The target was the putative pre-16S rRNA nuclease of Novosphingobium aromaticivorans.

Target sequence: MITQSALEMRDALAEGGSLIGLDTGTKTIGVALCDREWRFATAGTTIRRTKFAADKAQIRAIVAERGVKGIVIGLPLNMDGSESPRSQGARAMARNLEDLGLPILLWDERWTTQAAERAMIEQDFSRAKRAERIDSHAAALILQGAIDALAGSAF

Starting minibinder sequence: QPVSREELREARQLNLLAVRLLFAQVRRLLRSAEAGSPATREAIRRRLRAVRNKLRRYPDFFGPEEPREYRRLVRAAQ

The two are predicted to dock like this:
Amino acid sequence: MITQSALEMRDALAEGGSLIGLDTGTKTIGVALCDREWRFATAGTTIRRTKFAADKAQIRAIVAERGVKGIVIGLPLNMDGSESPRSQGARAMARNLEDLGLPILLWDERWTTQAAERAMIEQDFSRAKRAERIDSHAAALILQGAIDALAGSAF
Amino acid sequence: QPVSREELREARQLNLLAVRLLFAQVRRLLRSAEAGSPATREAIRRRLRAVRNKLRRYPDFFGPEEPREYRRLVRAAQ
């Protein structure tokens, strides 16, 4: 099941459970994880993309190791809400992960990359670490936004 | 697994960043040529609601500046 509705995602996850957050780029996939009670997202690893089958195998390994119950994928729409090349890539990733058998939420993250870069500069990260940390930080921002909506938002 | 002290510190920093991102998004939507449209007004309201919920859920993560900016933006969006 792939949805953009937080309500549908919450219904699919009635008992809660840890989620994996993904920030899909052309060269990397940023990964974040949250606790089972949807309180906090934390930055995880960054997957350096090669072939999709290898990328997916790495995601499947994390899902199995951490007992993940759902997938959140950032949806980087243009500011006016229209599709971008990156948002089309996010939708393709969701379709390719559908056979993992977990509910998938596409989450609006139009500003995440710029804000993550600014925050990492303010945190005085090295340039090399900034590049890796930006991807995992963006994934964590995506996931945190989604779990806030799942845990406590009114519709 | 239990949330470690380091993870809690990182969660606090991440939530401060998330609120700042939402504020930046609201400011840009308020300045856009489409600020008066129903779609843009709903986008602003949704983001301000997300800030309010975060301030309420994690009150110890924020100082006085985040609630102050929230109130300023709510007034600007009226």
């Amino acid at each position: 099941m792939i949805t953009q509705s937080a309500l549908e995602m919450r219904d699919a996850l009635a008992e809660g459970g840890s989620l994996i957050g993904l920030d899909t780029g052309t060269k990397t996939i940023g990964v974040a994880l949250c606790d089972r009670e949807w309180r906090f997202a934390t930055a995880g690893t960054t997957i350096r993309r090669t072939k999709f089958a290898a990328d997916k195998a790495q995601i499947r390994a994390i899902v199995a190791e951490r007992g993940v119950k759902g997938i959140v994928i950032g949806l980087p729409l243009n500011m006016d809400g229209s599709e971008s090349p990156r948002s089309q890539g996010a939708r393709a990733m969701a379709r390719n992960l559908e056979d993992l058998g977990l509910p998938i939420l596409l989450w609006d993250e139009r500003w995440t990359t710029q804000a993550a870069e600014r925050a990492m500069i303010e945190q005085d990260f090295s340039r090399a670490k900034r590049a890796e940390r930006i991807d995992s930080h963006a994934a964590a921002l995506i996931l945190q936004g989604a779990i806030d909506a799942l845990a406590g938002s009114a519709f | 697994q239990p949330v470690s002290r380091e993870e809690l510190r990182e969660a606090r920093q991440l939530n401060l960043l998330a609120v700042r991102l939402l504020f930046a998004q609201v400011r840009r939507l308020l300045r856009s040529a489409e600020a008066g449209s129903p779609a843009t007004r709903e986008a602003i309201r949704r983001r301000l609601r997300a800030v309010r919920n975060k301030l309420r859920r994690y009150p110890d993560f924020f100082g006085p500046e985040e609630p102050r900016e929230y109130r300023r933006l709510v007034r600007a969006a009226q």

Every structure and every effect on binding described here came from computation rather than experiment.

The first step made the binder replacement p.Leu14Tyr in helix 1, where leucine had rested against target Ala41, Ala140, Leu141 and Gln144. Predicted affinity fell, so the starting design remained the template, the best design so far. The variant could not be placed reliably on the target; tyrosine may have been too bulky or polar for this largely nonpolar patch.

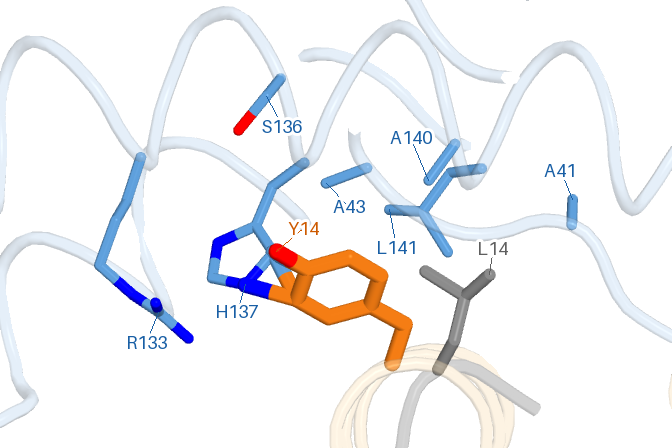
Binder p.Leu14Tyr, with the old side chain gray, the new one orange and target residues, including Ala41, Ala140 and Leu141, blue. These views use one predicted model apiece and draw its polar contacts as dashes; the text counts only contacts that most of the models share.

Step two combined p.Leu21Ile and p.Leu22His in helix 1. Leu21 had lain against target Trp111 and Ala115, while Leu22 had no lasting contact. Predicted affinity rose, and both replacements entered the template. Ile21 met target Glu117 and Ile121, and His22 grazed Trp111. Binder Gln25 and Arg47 also reached target Glu117, and binder Ala24 reached Met120. A better fit along that target helix was plausible, though neither replacement could be credited alone.

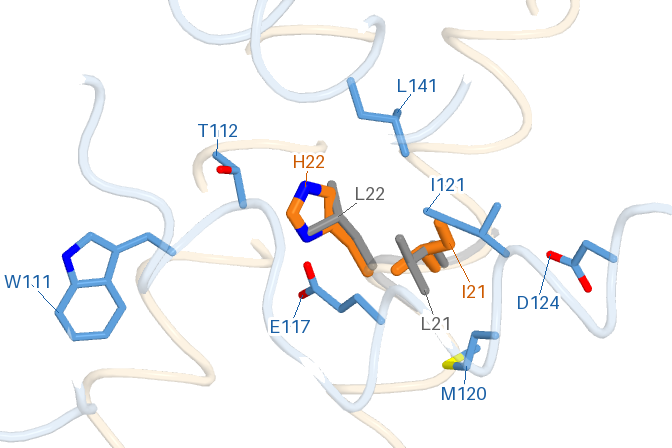
Binder p.Leu21Ile and p.Leu22His near target Trp111, Glu117 and Ile121, with the old binder overlaid on the new pose.

Next came p.Leu55Phe, at a helix 2 position without persistent target contact. Predicted affinity rose, and the replacement was kept. Phenylalanine did not engage the target either, so the contacts left the gain unexplained.

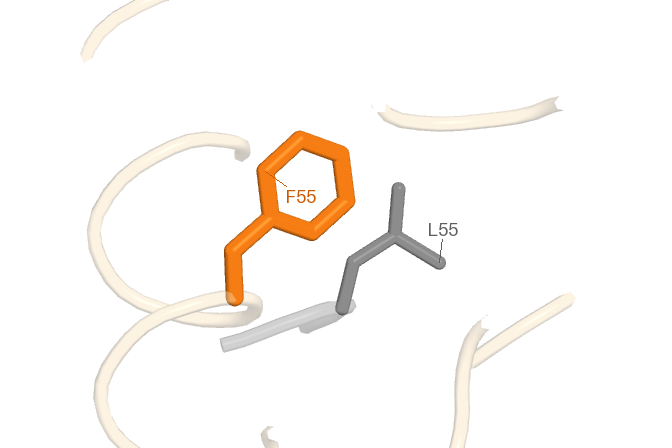
Binder p.Leu55Phe, with no target residue near enough to draw.

Step four paired p.Leu14Ser with p.Arg28Tyr in helix 1. The leucine had occupied the patch around target Ala41 and Leu141, and the arginine had brushed target Met79. Predicted affinity fell sharply, and the pair was dropped. No trustworthy pose emerged. Serine probably could not fill the leucine's place, although the tyrosine may have contributed.

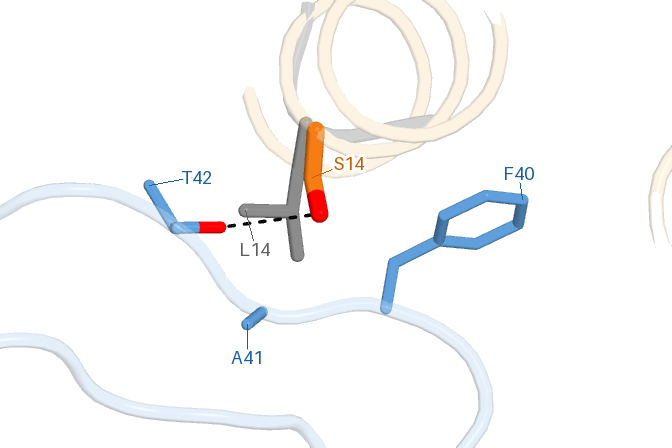
Binder p.Leu14Ser near target Phe40, Ala41 and Thr42, with the old binder overlaid on the new pose.

In step five, p.Ala11Tyr in helix 1 and p.Phe61Leu in a loop changed residues that had both leaned on target Phe40. A steep fall in predicted affinity left the template unchanged. The binder's placement was uncertain, but crowding by tyrosine, loss of the aromatic ring at 61, or both could have spoiled the fit around Phe40.

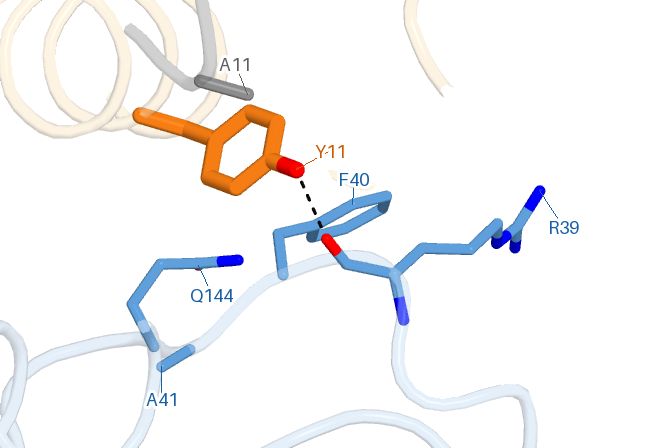
Binder p.Ala11Tyr beside target Arg39, Phe40, Ala41 and Gln144.

Step six introduced p.Ala18Thr in helix 1 and p.Tyr58Phe in the loop after helix 2. Ala18 had just reached target Leu141. Tyr58 had packed against target Phe40 and hydrogen-bonded to the target's Gln144, Asp148 and Arg39 backbone. Predicted affinity fell, and neither was retained. Phe58 lay against target Arg39 and Phe40 without those bonds, while Thr18 made only glancing contacts. The binder shifted, its Val3 and Leu8 leaving Phe40. The missing tyrosine hydroxyl was a likely cause, though not an isolated one.

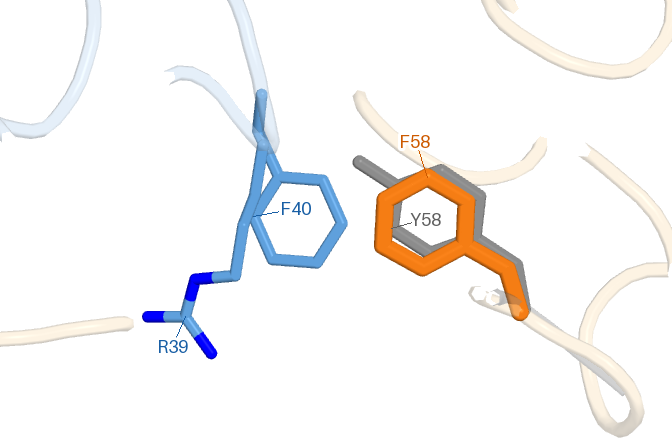
Binder p.Tyr58Phe near target Arg39 and Phe40, with the old binder overlaid on the new pose.

The seventh step joined p.Gln25Arg in helix 1 to p.Asn53Ile in helix 2. Gln25 had skimmed target Trp111, and Asn53 had no regular partner. Predicted affinity rose greatly, making this the template. Arg25 lightly touched target Gln114 and Glu117, while binder Ile53 and Arg57 packed against target Asp148. Closer packing there and a positive charge near Glu117 could each have helped.

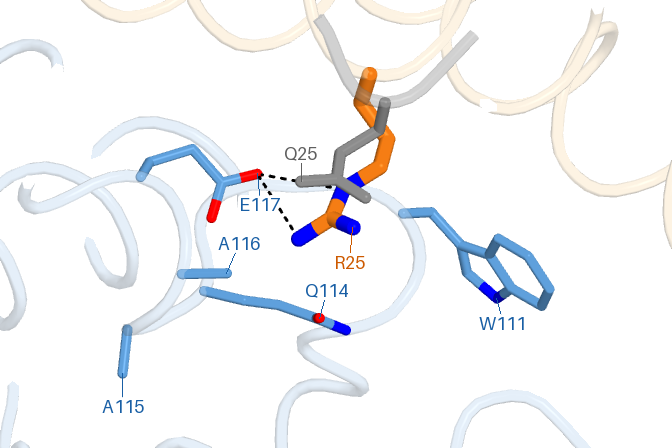
Binder p.Gln25Arg beside target Trp111, Gln114 and Glu117.

Step eight made p.Arg49Trp and p.Ile53Asn in helix 2. Arg49 had no sustained target contact, whereas Ile53 had rested on target Asp148. Predicted affinity fell heavily, and the template stood. Asn53 hydrogen-bonded to the Asp148 backbone, and Trp49 found no partner. This suggested that isoleucine's packing was worth more than the polar bond, although a cost from tryptophan could not be excluded.

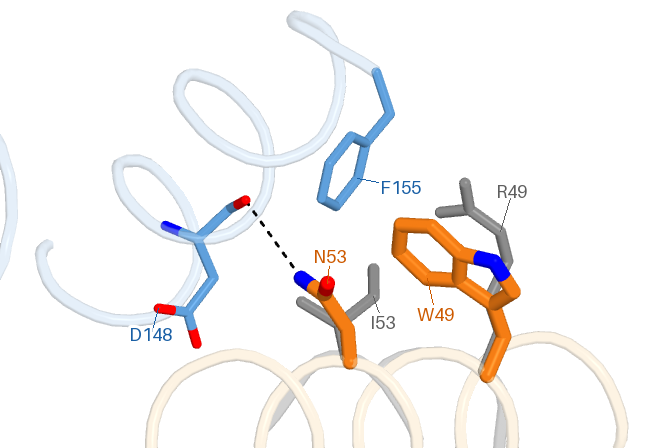
Binder p.Ile53Asn and p.Arg49Trp with target Asp148 and Phe155.

Step nine, p.Leu14Asn, changed only the helix 1 leucine lying among target Ala41, Ala140, Leu141 and Gln144. The fall in predicted affinity was large, so leucine stayed. Asparagine traded that packing for a hydrogen bond to target His137, and binder Ile53 and Arg57 lost their packing on Asp148. Together with the tyrosine and serine variants, this pointed to a need for a medium-sized nonpolar side chain.

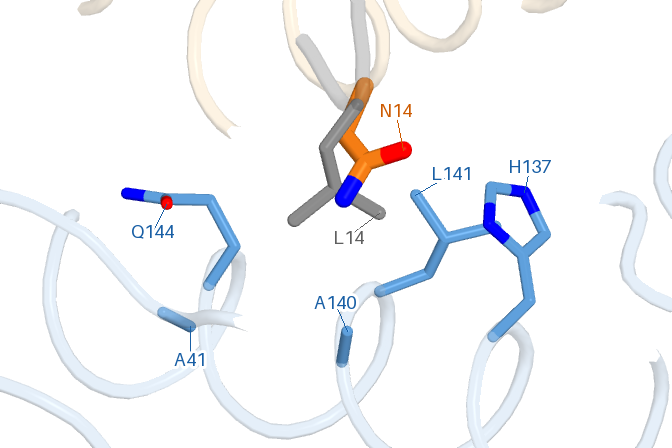
Binder p.Leu14Asn among target Ala41, His137, Ala140, Leu141 and Gln144.

Step ten brought p.Ala18Gly and p.Arg20Lys to helix 1, where the old residues had grazed target Leu141 and Met120, respectively. Predicted affinity rose, and both were carried forward. The new residues made the same faint contacts, and binder Arg47 lost a hydrogen bond to the target's Arg110 backbone. Nothing in these contacts accounted for the improvement.

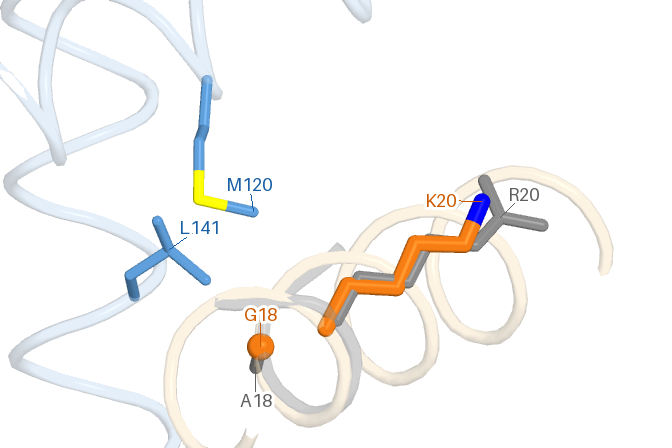
Binder p.Arg20Lys and p.Ala18Gly with target Met120 and Leu141.

In step eleven, p.Arg57His replaced a helix 2 arginine that had hydrogen-bonded to the target's Trp38 backbone and both packed and formed a salt bridge with Asp148. Predicted affinity fell far below the template's, and arginine was retained. No dependable pose was obtained. Histidine, shorter and mostly neutral, probably supplied neither the reach nor the charge.

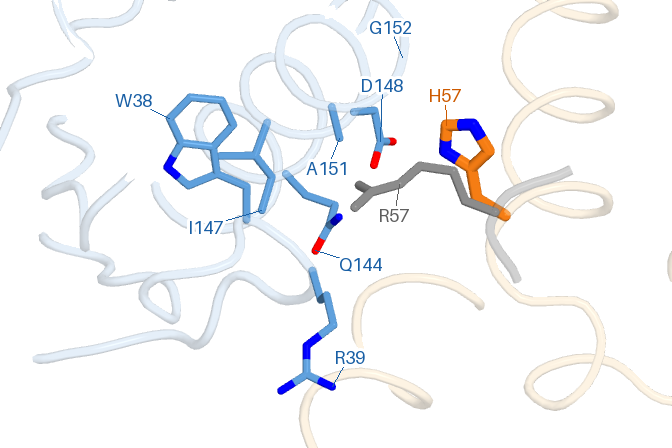
Binder p.Arg57His near target Trp38, Arg39 and Asp148.

Step twelve coupled p.Arg47Ile in helix 2 with p.Tyr58His in the loop. Arg47 had lain against target Trp111, and Tyr58 had made its hydrogen bonds beside target Phe40. Predicted affinity fell, and the pair was discarded. Ile47 still met Trp111 and His58 still met Phe40, but the bonds disappeared and the binder shifted, taking its Ile21 off target Glu117 and Met120. As with phenylalanine, losing tyrosine's polar contacts was a reasonable but unproven explanation.

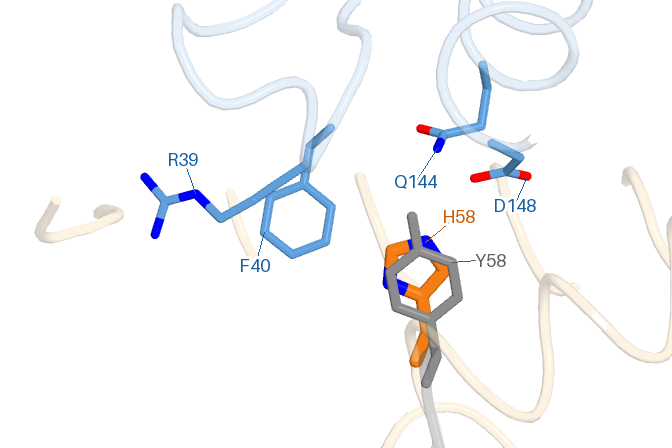
Binder p.Tyr58His with target Arg39, Phe40, Gln144 and Asp148.

Then came p.Ala11Met and p.Tyr58Thr, at helix 1 and loop positions that had both adjoined target Phe40. Predicted affinity fell steeply, and the template was unchanged. The new contacts could not be assigned with confidence. Threonine was probably too short to reproduce tyrosine's bonds, and methionine may have crowded a space suited to alanine.

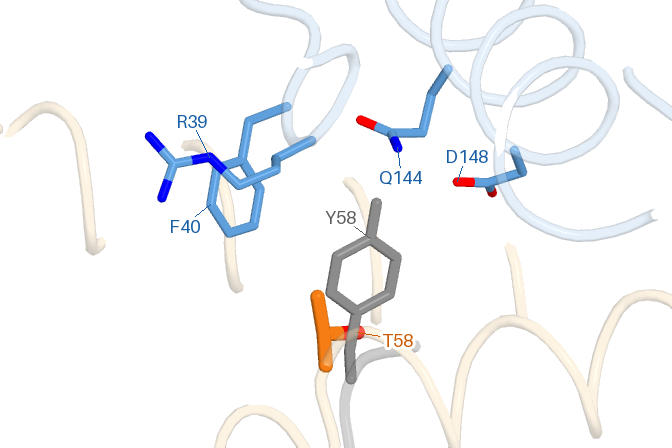
Binder p.Tyr58Thr with target Arg39, Phe40, Gln144 and Asp148.

Step fourteen combined p.Leu17Thr in helix 1 with p.Arg57Leu in helix 2. Leu17 had contacted target Ile121 and Asp124, while Arg57 had linked target Trp38 and Asp148. A large fall in predicted affinity ruled the pair out. The pose was unresolved, but leucine could not form arginine's salt bridge, a likely cost consistent with the histidine result at 57. Threonine's share remained unknown.

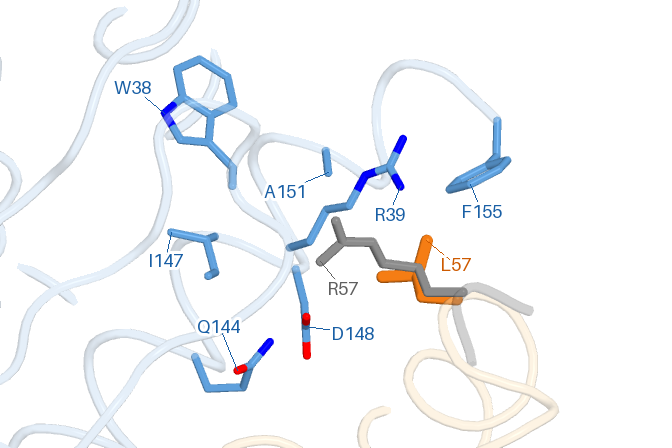
Binder p.Arg57Leu near target Trp38, Ile147 and Asp148.

Step fifteen made p.Val3Met in the N-terminal loop and p.Leu17Ile in helix 1. Val3 had touched target Phe40, and Leu17 had sat against target Ile121 and Asp124. Predicted affinity fell sharply, so neither was adopted. Met3 kept the Phe40 contact, and Ile17 met target Ile121, Phe125 and Ile134. The binder moved, losing its Ile21 packing on target Glu117 and Met120 and its Arg46 salt bridge to target Asp108. Isoleucine, like threonine, branches next to the backbone and may have suited position 17 poorly, but neither was tested alone.

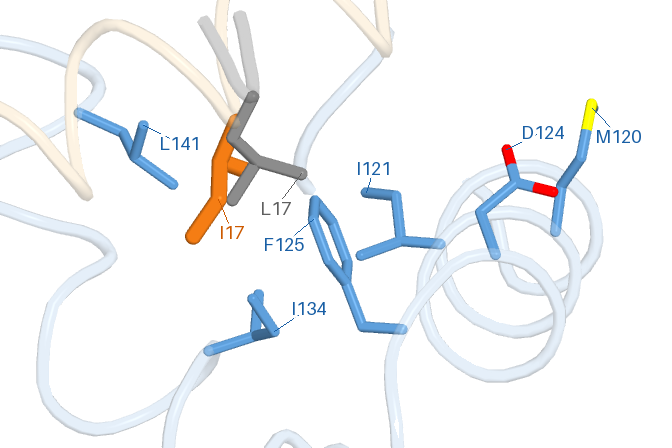
Binder p.Leu17Ile among target Ile121, Asp124, Phe125 and Ile134.

Step sixteen paired p.Arg5Pro in helix 1 with p.Arg46Gly in helix 2. Arg5 had no consistent contact, while Arg46 had formed a salt bridge with target Asp108 close to the like-charged Arg110. Predicted affinity held about level, and the template stayed. Neither new residue engaged the target, but binder Arg25 gained hydrogen bonds to the backbone of target Arg110 and Thr112. These bonds, or relief of repulsion, may have offset the lost bridge.

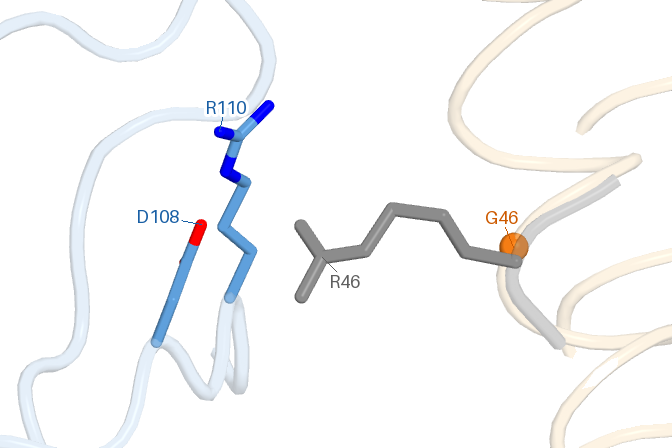
Binder p.Arg46Gly beside target Asp108 and Arg110.

The best design was therefore the template from step ten, with predicted affinity far above the start. It carried p.Ala18Gly, p.Arg20Lys, p.Leu21Ile, p.Leu22His, p.Gln25Arg, p.Asn53Ile and p.Leu55Phe.

Final sequence: QPVSREELREARQLNLLGVKIHFARVRRLLRSAEAGSPATREAIRRRLRAVRIKFRRYPDFFGPEEPREYRRLVRAAQ

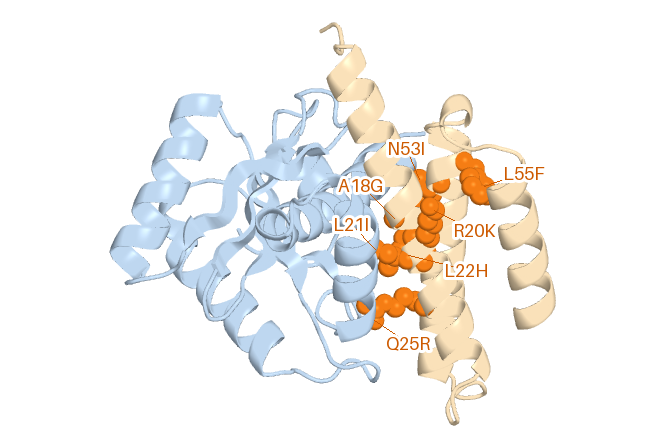
The whole final complex, with the target pale blue, the binder pale orange and side chains differing from the start as orange spheres.

The predictions most clearly favored leucine at binder position 14, against the target's Ala41, Ala140 and Leu141, and a long, positive arginine at 57, spanning target Trp38 and Asp148. Paired replacements also supported tyrosine at 58, offering both a ring and a hydroxyl, small alanine at 11 beside target Phe40, and leucine at 17 against target Ile121. Binder Val3, Leu8 and Phe61 completed the nonpolar surround of Phe40.

Predicted gains accompanied isoleucine at binder positions 21 and 53 and arginine at 25 near target Glu117, each introduced with another replacement. Phenylalanine at 55, and glycine at 18 together with lysine at 20, were favored for unclear reasons. The predictions argued against polar or oversized residues at 14 and shorter, uncharged ones at 57, and more tentatively against bulk at 11, branching near the backbone at 17, and giving up tyrosine's hydrogen bonds at 58.